# Minibinder substitutions against a DUF4442 protein

The target is a DUF4442 domain-containing protein from Aquisalimonas.

Target sequence: MTTARELQDLLHRQIPLSAAMGLTVQALDGRSLTLRAPLAANHNHAGTMFAGSQHALASLAGWGLLRAWADDNDWSAELVLAHADIRYLRPAPGDLEATATLDDEQRARLQEARETNGAARLELRMDLVADCQVCSRFTGLFAARGTASGD

Starting binder sequence: MTLYEQRDVVKAKVNKAGDRIFELAEKKRKGKETDADKAELARLDVESSPLAKELKAIIEALAAANQ

All structures, and all verdicts on whether binding rises, falls or holds, are computed rather than measured.

## Trial 1: p.Thr34Asp and p.Asp45Arg

Do p.Thr34Asp and p.Asp45Arg reduce how well the binder holds onto the target?

Result: Yes, the predicted hold is reduced, and the starting design remains the incumbent. Binder Thr34, in a loop, has no stable target contact, while Asp45, in helix 2, forms a salt bridge with target Arg90. The variant cannot be placed reliably. Arginine facing arginine could repel, but neither substitution is tested alone.

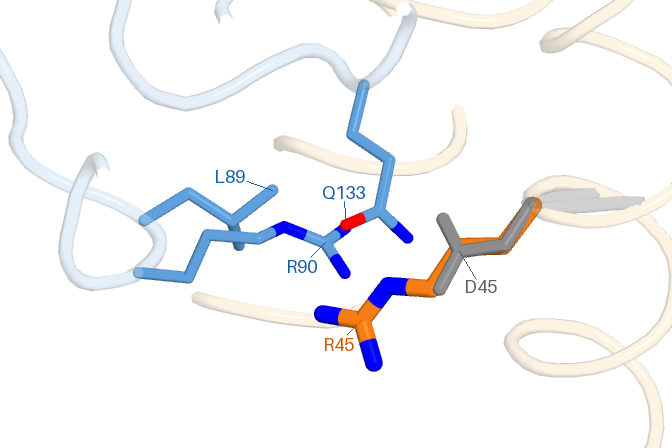
p.Asp45Arg overlaid on the earlier pose, with the old side chain gray, the new one orange, and target Leu89, Arg90 and Gln133 blue. In every panel, a dashed line is a polar contact in that particular model; some don't hold up in repeat predictions, and the text doesn't count them.

## Trial 2: p.Arg7Tyr and p.Gly18Arg

What is the expected binding outcome of p.Arg7Tyr with p.Gly18Arg?

Result: Probably diminished binding, so the incumbent stays. In binder helix 1, Arg7 hydrogen-bonds to target Ser32 and rests against Thr101, while binder Gly18 grazes target Asp127 and Arg137. No dependable pose emerges for the variant. A long arginine may crowd the space at position 18, though the tyrosine could also be responsible.

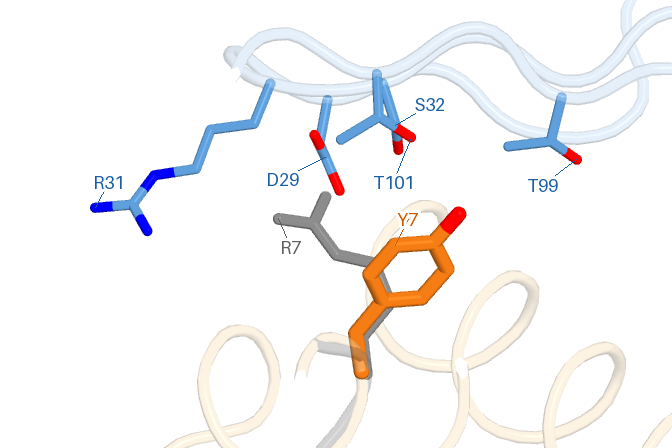
p.Arg7Tyr overlaid on the earlier pose, with target Arg31, Ser32 and Thr101.

## Trial 3: p.Ala52Ile

Would you expect p.Ala52Ile to help this binder engage the target?

Result: Yes, it is predicted to help greatly, and the variant becomes the incumbent. Ala52, in binder helix 2, hardly reaches target Val129 and Cys132. Isoleucine packs against both and against Gln133. The larger hydrophobic side chain probably fills a gap, outweighing the loss of the salt bridge between binder Glu26 and target Arg87.

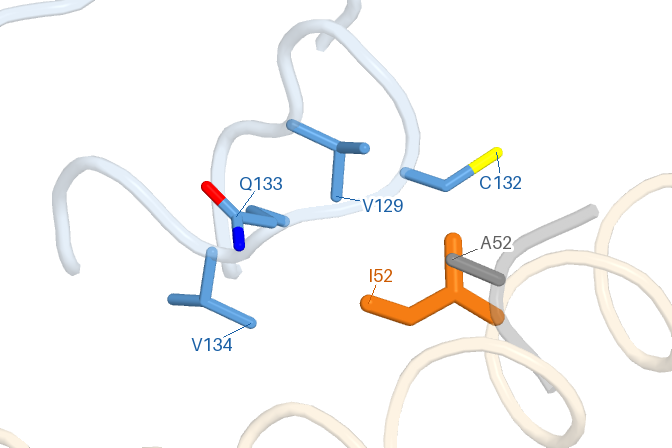
p.Ala52Ile with target Val129, Cys132, Gln133 and Val134.

## Trial 4: p.Tyr4Glu and p.Asp45Glu

Are p.Tyr4Glu and p.Asp45Glu likely to strengthen binding?

Result: No, they are predicted to weaken it, and neither is kept. Tyr4, in binder helix 1, lies against target Arg31, whereas glutamate finds no lasting partner. Binder Glu45 preserves the salt bridge to target Arg90. Elsewhere, binder Arg7 nears the like charge of target Arg31, and binder Ile52 loses target Gln133. Lost aromatic packing is a plausible cause, but it is not isolated.

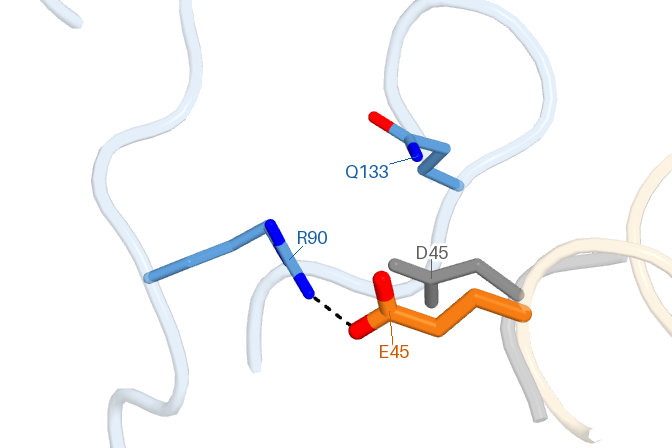
p.Asp45Glu with target Arg90 and Gln133.

## Trial 5: p.Asn66Leu

Does p.Asn66Leu loosen the binder's hold on the target?

Result: Yes, the modelled hold is much reduced, so asparagine stays. Near the end of binder helix 2, both side chains sit against target Asp29. A polar amide may suit that charged neighbor better than leucine does. Binder Arg7 also approaches target Arg31, but the contacts do not fully explain so large a loss.

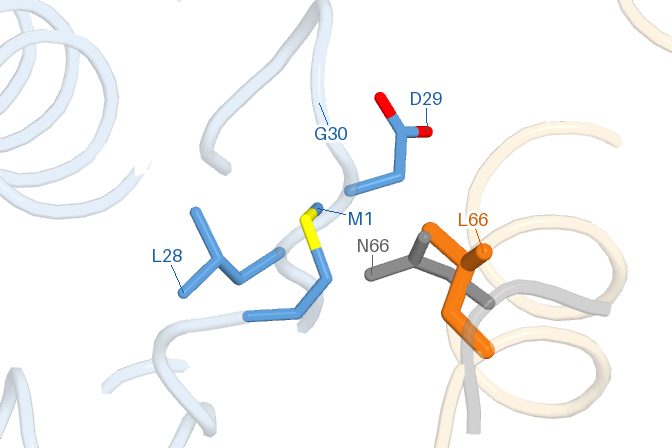
p.Asn66Leu with target Met1, Leu28, Asp29 and Gly30.

## Trial 6: p.Leu62Gly

What is p.Leu62Gly expected to do to binding?

Result: Predicted binding is greatly diminished, and the incumbent stands. Position 62, in binder helix 2, only brushes target Asp29 before and after. Binder Tyr4 even gains contact with target Asp29, and binder Asn15 a backbone hydrogen bond to target Arg137. The cost may lie within the binder, since glycine tends to destabilize helices.

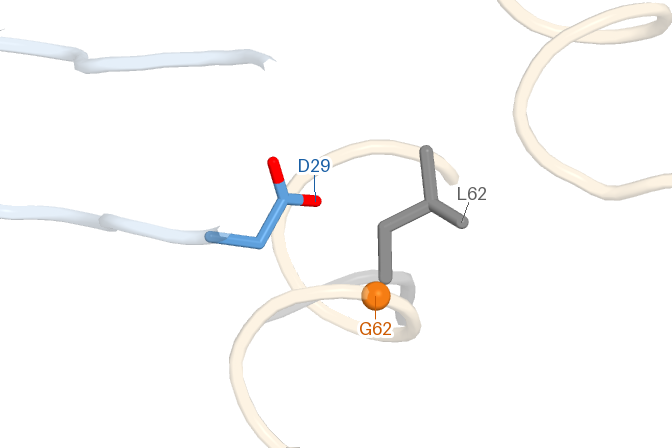
p.Leu62Gly with target Asp29.

## Trial 7: p.Lys53Glu and p.Lys56Phe

Would you expect p.Lys53Glu and p.Lys56Phe to aid engagement?

Result: No, they are predicted to hinder it severely, and both are dropped. In binder helix 2, Lys53 contacts target Cys132 and Lys56 forms a salt bridge with target Glu97. The variant docks differently: its Glu53 pairs with target Arg145, and its Phe56 meets target Glu78, Leu79, Val80, Ala143 and Arg145. These new contacts apparently fail to make up for leaving the original pose.

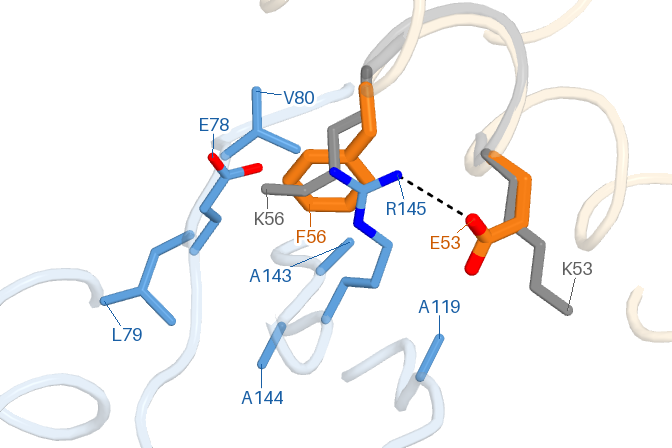
p.Lys53Glu and p.Lys56Phe, with the old binder overlaid on the new pose beside target Glu78, Leu79, Val80 and Arg145.

## Trial 8: p.Arg7Met

Is p.Arg7Met likely to strengthen binding?

Result: No, it is predicted to be about neutral, and the incumbent is retained. Binder Arg7 hydrogen-bonds to target Ser32 and the backbones of Arg31 and Leu102, and leans on Thr101. Methionine keeps none of this, and binder Ile52 loses target Gln133. The arginine's bonds may bring little net benefit, perhaps because water can replace them.

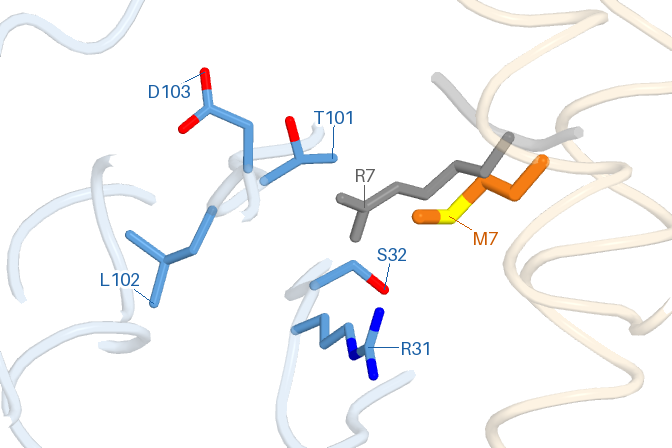
p.Arg7Met with target Arg31, Ser32, Thr101 and Leu102.

## Trial 9: p.Leu62Val

Does p.Leu62Val reduce how well the binder holds on?

Result: No, the computed hold is essentially unaffected, and leucine stays. Binder Val62 makes fuller contact with target Asp29, while binder Arg7 gains a salt bridge to that aspartate but nears target Arg31. Set beside the glycine result, this suggests that position 62 needs some hydrophobic bulk, with latitude in shape.

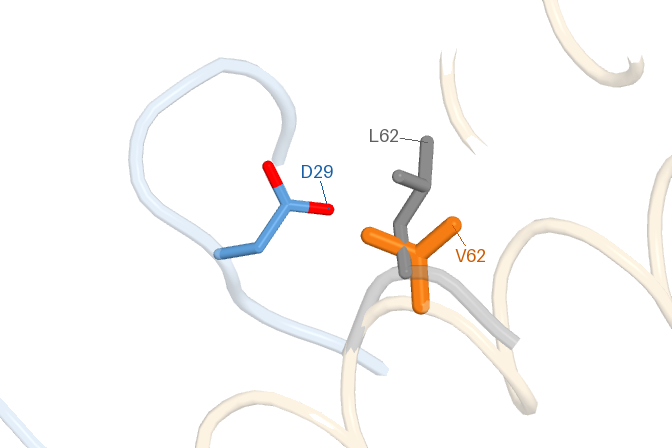
p.Leu62Val with target Asp29.

## Trial 10: p.Ala25Gly and p.Asp45Trp

What binding outcome is expected from p.Ala25Gly with p.Asp45Trp?

Result: Probably much weaker binding, so the pair is set aside. Ala25, in binder helix 1, rests on target Leu89, which glycine scarcely reaches. Binder Trp45 lies against target Leu89 and Arg90 but cannot form aspartate's salt bridge. Bulk may be a poor replacement for that charge pair, although the two substitutions are not separated.

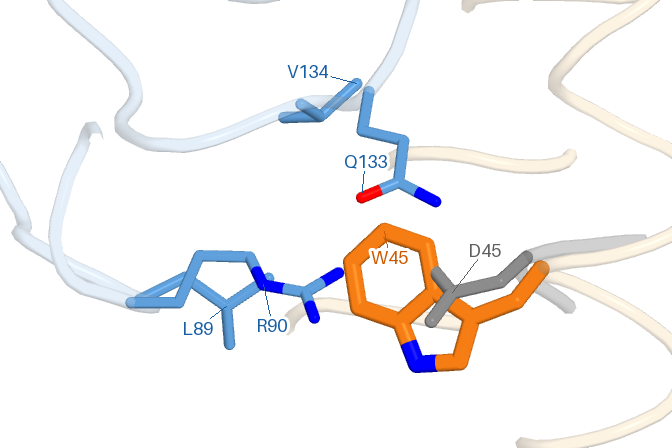
p.Asp45Trp with target Leu89, Arg90, Gln133 and Val134.

## Trial 11: p.Gly18Pro

Would you expect p.Gly18Pro to help the binder engage?

Result: No, it is predicted to hinder engagement greatly, and it is not kept. Binder Gly18 lightly touches target Leu89, Arg125 and Asp127, while the proline variant has no reliable placement. Proline lacks the backbone hydrogen-bond donor that a helix needs, so it probably distorts helix 1 where it faces the target.

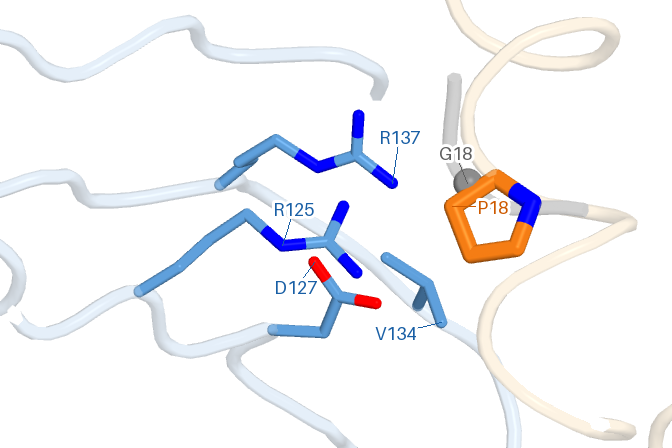
p.Gly18Pro with target Arg125, Asp127, Val134 and Arg137.

## Trial 12: p.Val14Leu

Is p.Val14Leu likely to make binding stronger?

Result: No, modelled binding weakens, and valine stays. Val14, in binder helix 1, skims target Asp127 and Val134. Leucine retains only the faint contact with Asp127. Its different branching may fit less well, though such light contacts offer little explanation.

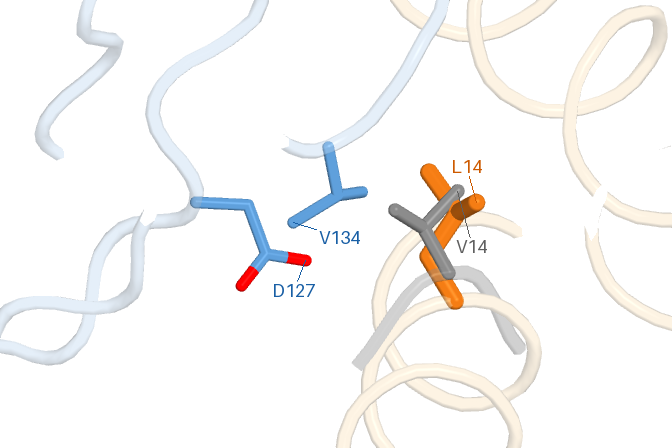
p.Val14Leu with target Asp127 and Val134.

## Trial 13: p.Asp45Ala and p.Ile52Val

Do p.Asp45Ala and p.Ile52Val weaken the binder's hold?

Result: Yes, the predicted hold falls sharply, leaving the incumbent in place. Binder Asp45 pairs with target Arg90, and binder Ile52 fits against target Val129, Cys132 and Gln133. The variant cannot be positioned with confidence. Alanine removes a charge and valine trims the hydrophobic side chain, so either or both could be responsible.

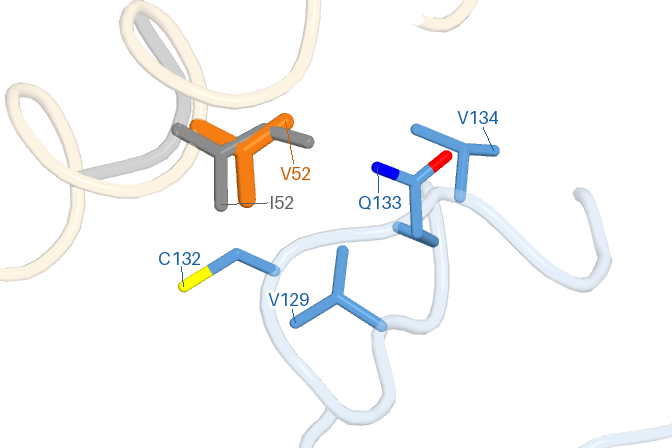
p.Ile52Val with target Val129, Cys132, Gln133 and Val134.

## Trial 14: p.Glu60Met

What is the expected binding outcome of p.Glu60Met?

Result: Probably improved binding, and it joins p.Ala52Ile in the incumbent. Glu60, in binder helix 2, has no persistent target contact, whereas methionine just reaches target Gln26 and Ala27. Binder Tyr4 also gains a hydrogen bond and packing with target Asp29. An uncharged, flexible side chain may sit more comfortably beside this target strand, although its direct contact is slight.

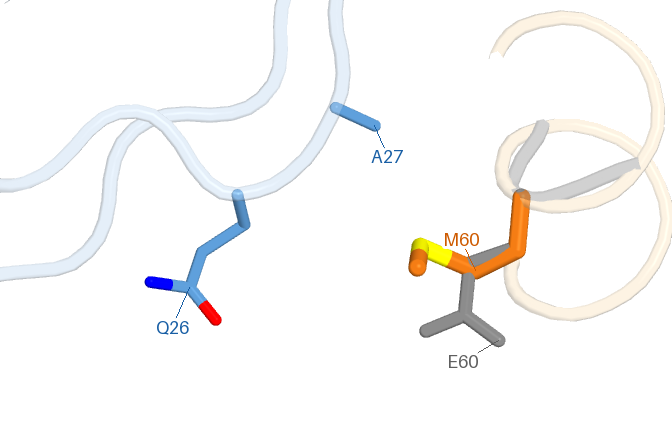
p.Glu60Met with target Gln26 and Ala27.

## Trial 15: p.Arg7Val

Would you expect p.Arg7Val to improve engagement?

Result: No, computed engagement is far poorer, so arginine stays. Valine gives up binder Arg7's contacts with target Arg31, Ser32, Thr101 and Leu102. Binder Tyr4 also loses target Asp29, and binder Lys11 its hydrogen bond to the target Arg125 backbone, although binder Phe22 gains target Val134 and Ser136. Methionine shed the same position 7 contacts harmlessly in an earlier incumbent, so valine's poorer fit in helices or the wider losses may matter more.

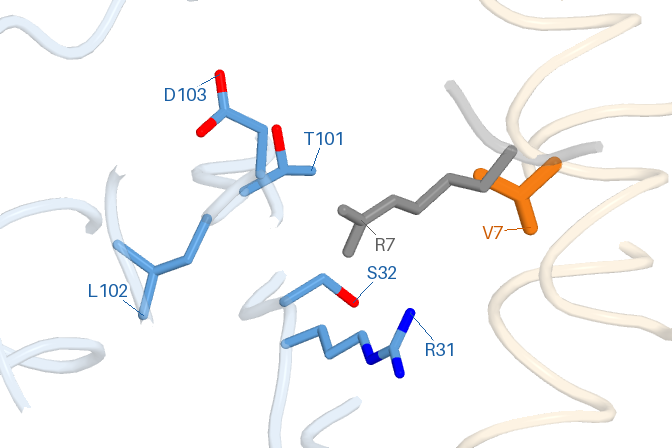
p.Arg7Val with target Arg31, Ser32, Thr101 and Leu102.

## Trial 16: p.Gly18Asn and p.Ala25Gly

Are p.Gly18Asn and p.Ala25Gly likely to strengthen binding?

Result: Yes, stronger binding is predicted, and both are carried forward. Where binder Gly18 makes only glancing contacts, Asn18 hydrogen-bonds to target Asp127 and packs against it and Val134. Binder position 25 grazes target Leu89 either way. Binder Ile21 and Phe22 gain packing on target Val134, and Phe22 on target Ser136, while binder Tyr4 and Arg7 lose hydrogen bonds to target Asp29, Arg31 and Ser32. A small amide plausibly suits the aspartate, but neither substitution can be credited alone.

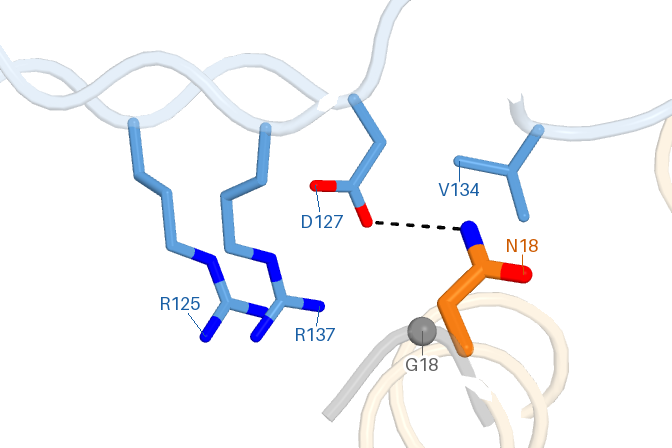
p.Gly18Asn with target Arg125, Asp127, Val134 and Arg137.

## The design with p.Gly18Asn, p.Ala25Gly, p.Ala52Ile and p.Glu60Met

This incumbent is the best design overall, predicted to bind far better than the start, with a confidently modelled interface.

Final sequence: MTLYEQRDVVKAKVNKANDRIFELGEKKRKGKETDADKAELARLDVESSPLIKELKAIIMALAAANQ

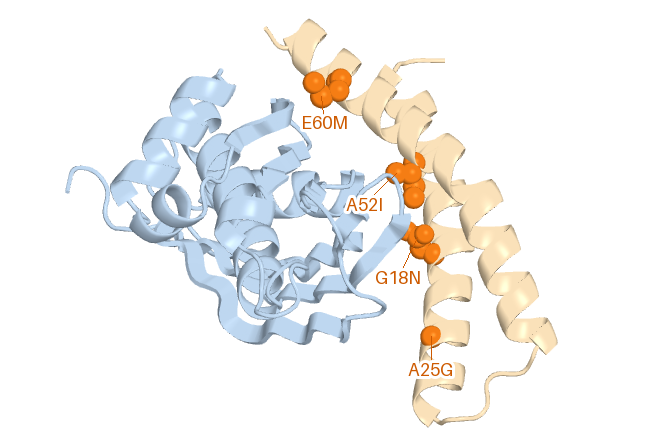
The whole final complex, with the target pale blue, the binder pale orange, and side chains that differ from the start as orange spheres.

What does this target want from a binder?

The predictions favor a hydrophobic center bordered by charge pairs. The clearest preference is for isoleucine at binder position 52, against target Val129 and Cys132. Binder Ile21 and aromatic Phe22, neither varied here, cover target Leu89 and Val134. Methionine is preferred over glutamate at binder position 60, and Asn18, tested only with Gly25, offers target Asp127 a hydrogen bond.

Around this center, acidic binder residues meet target arginines: Asp19 pairs with Arg125 and Arg137, Glu26 with Arg87, and Asp45 with Arg90. Binder Lys56 pairs with target Glu97. The predictions favor keeping binder Asp45, Tyr4, Lys53 and Lys56, though that evidence comes entirely from paired substitutions. They also favor valine at binder position 14, polar asparagine at 66, and leucine or valine at 62, while position 7 accepts arginine or methionine.

They disfavor proline at binder position 18, glycine at 62, valine at 7, and leucine at 14 or 66. Even a position that hardly meets the target can be costly to change, perhaps because it supports the helices that present the other side chains.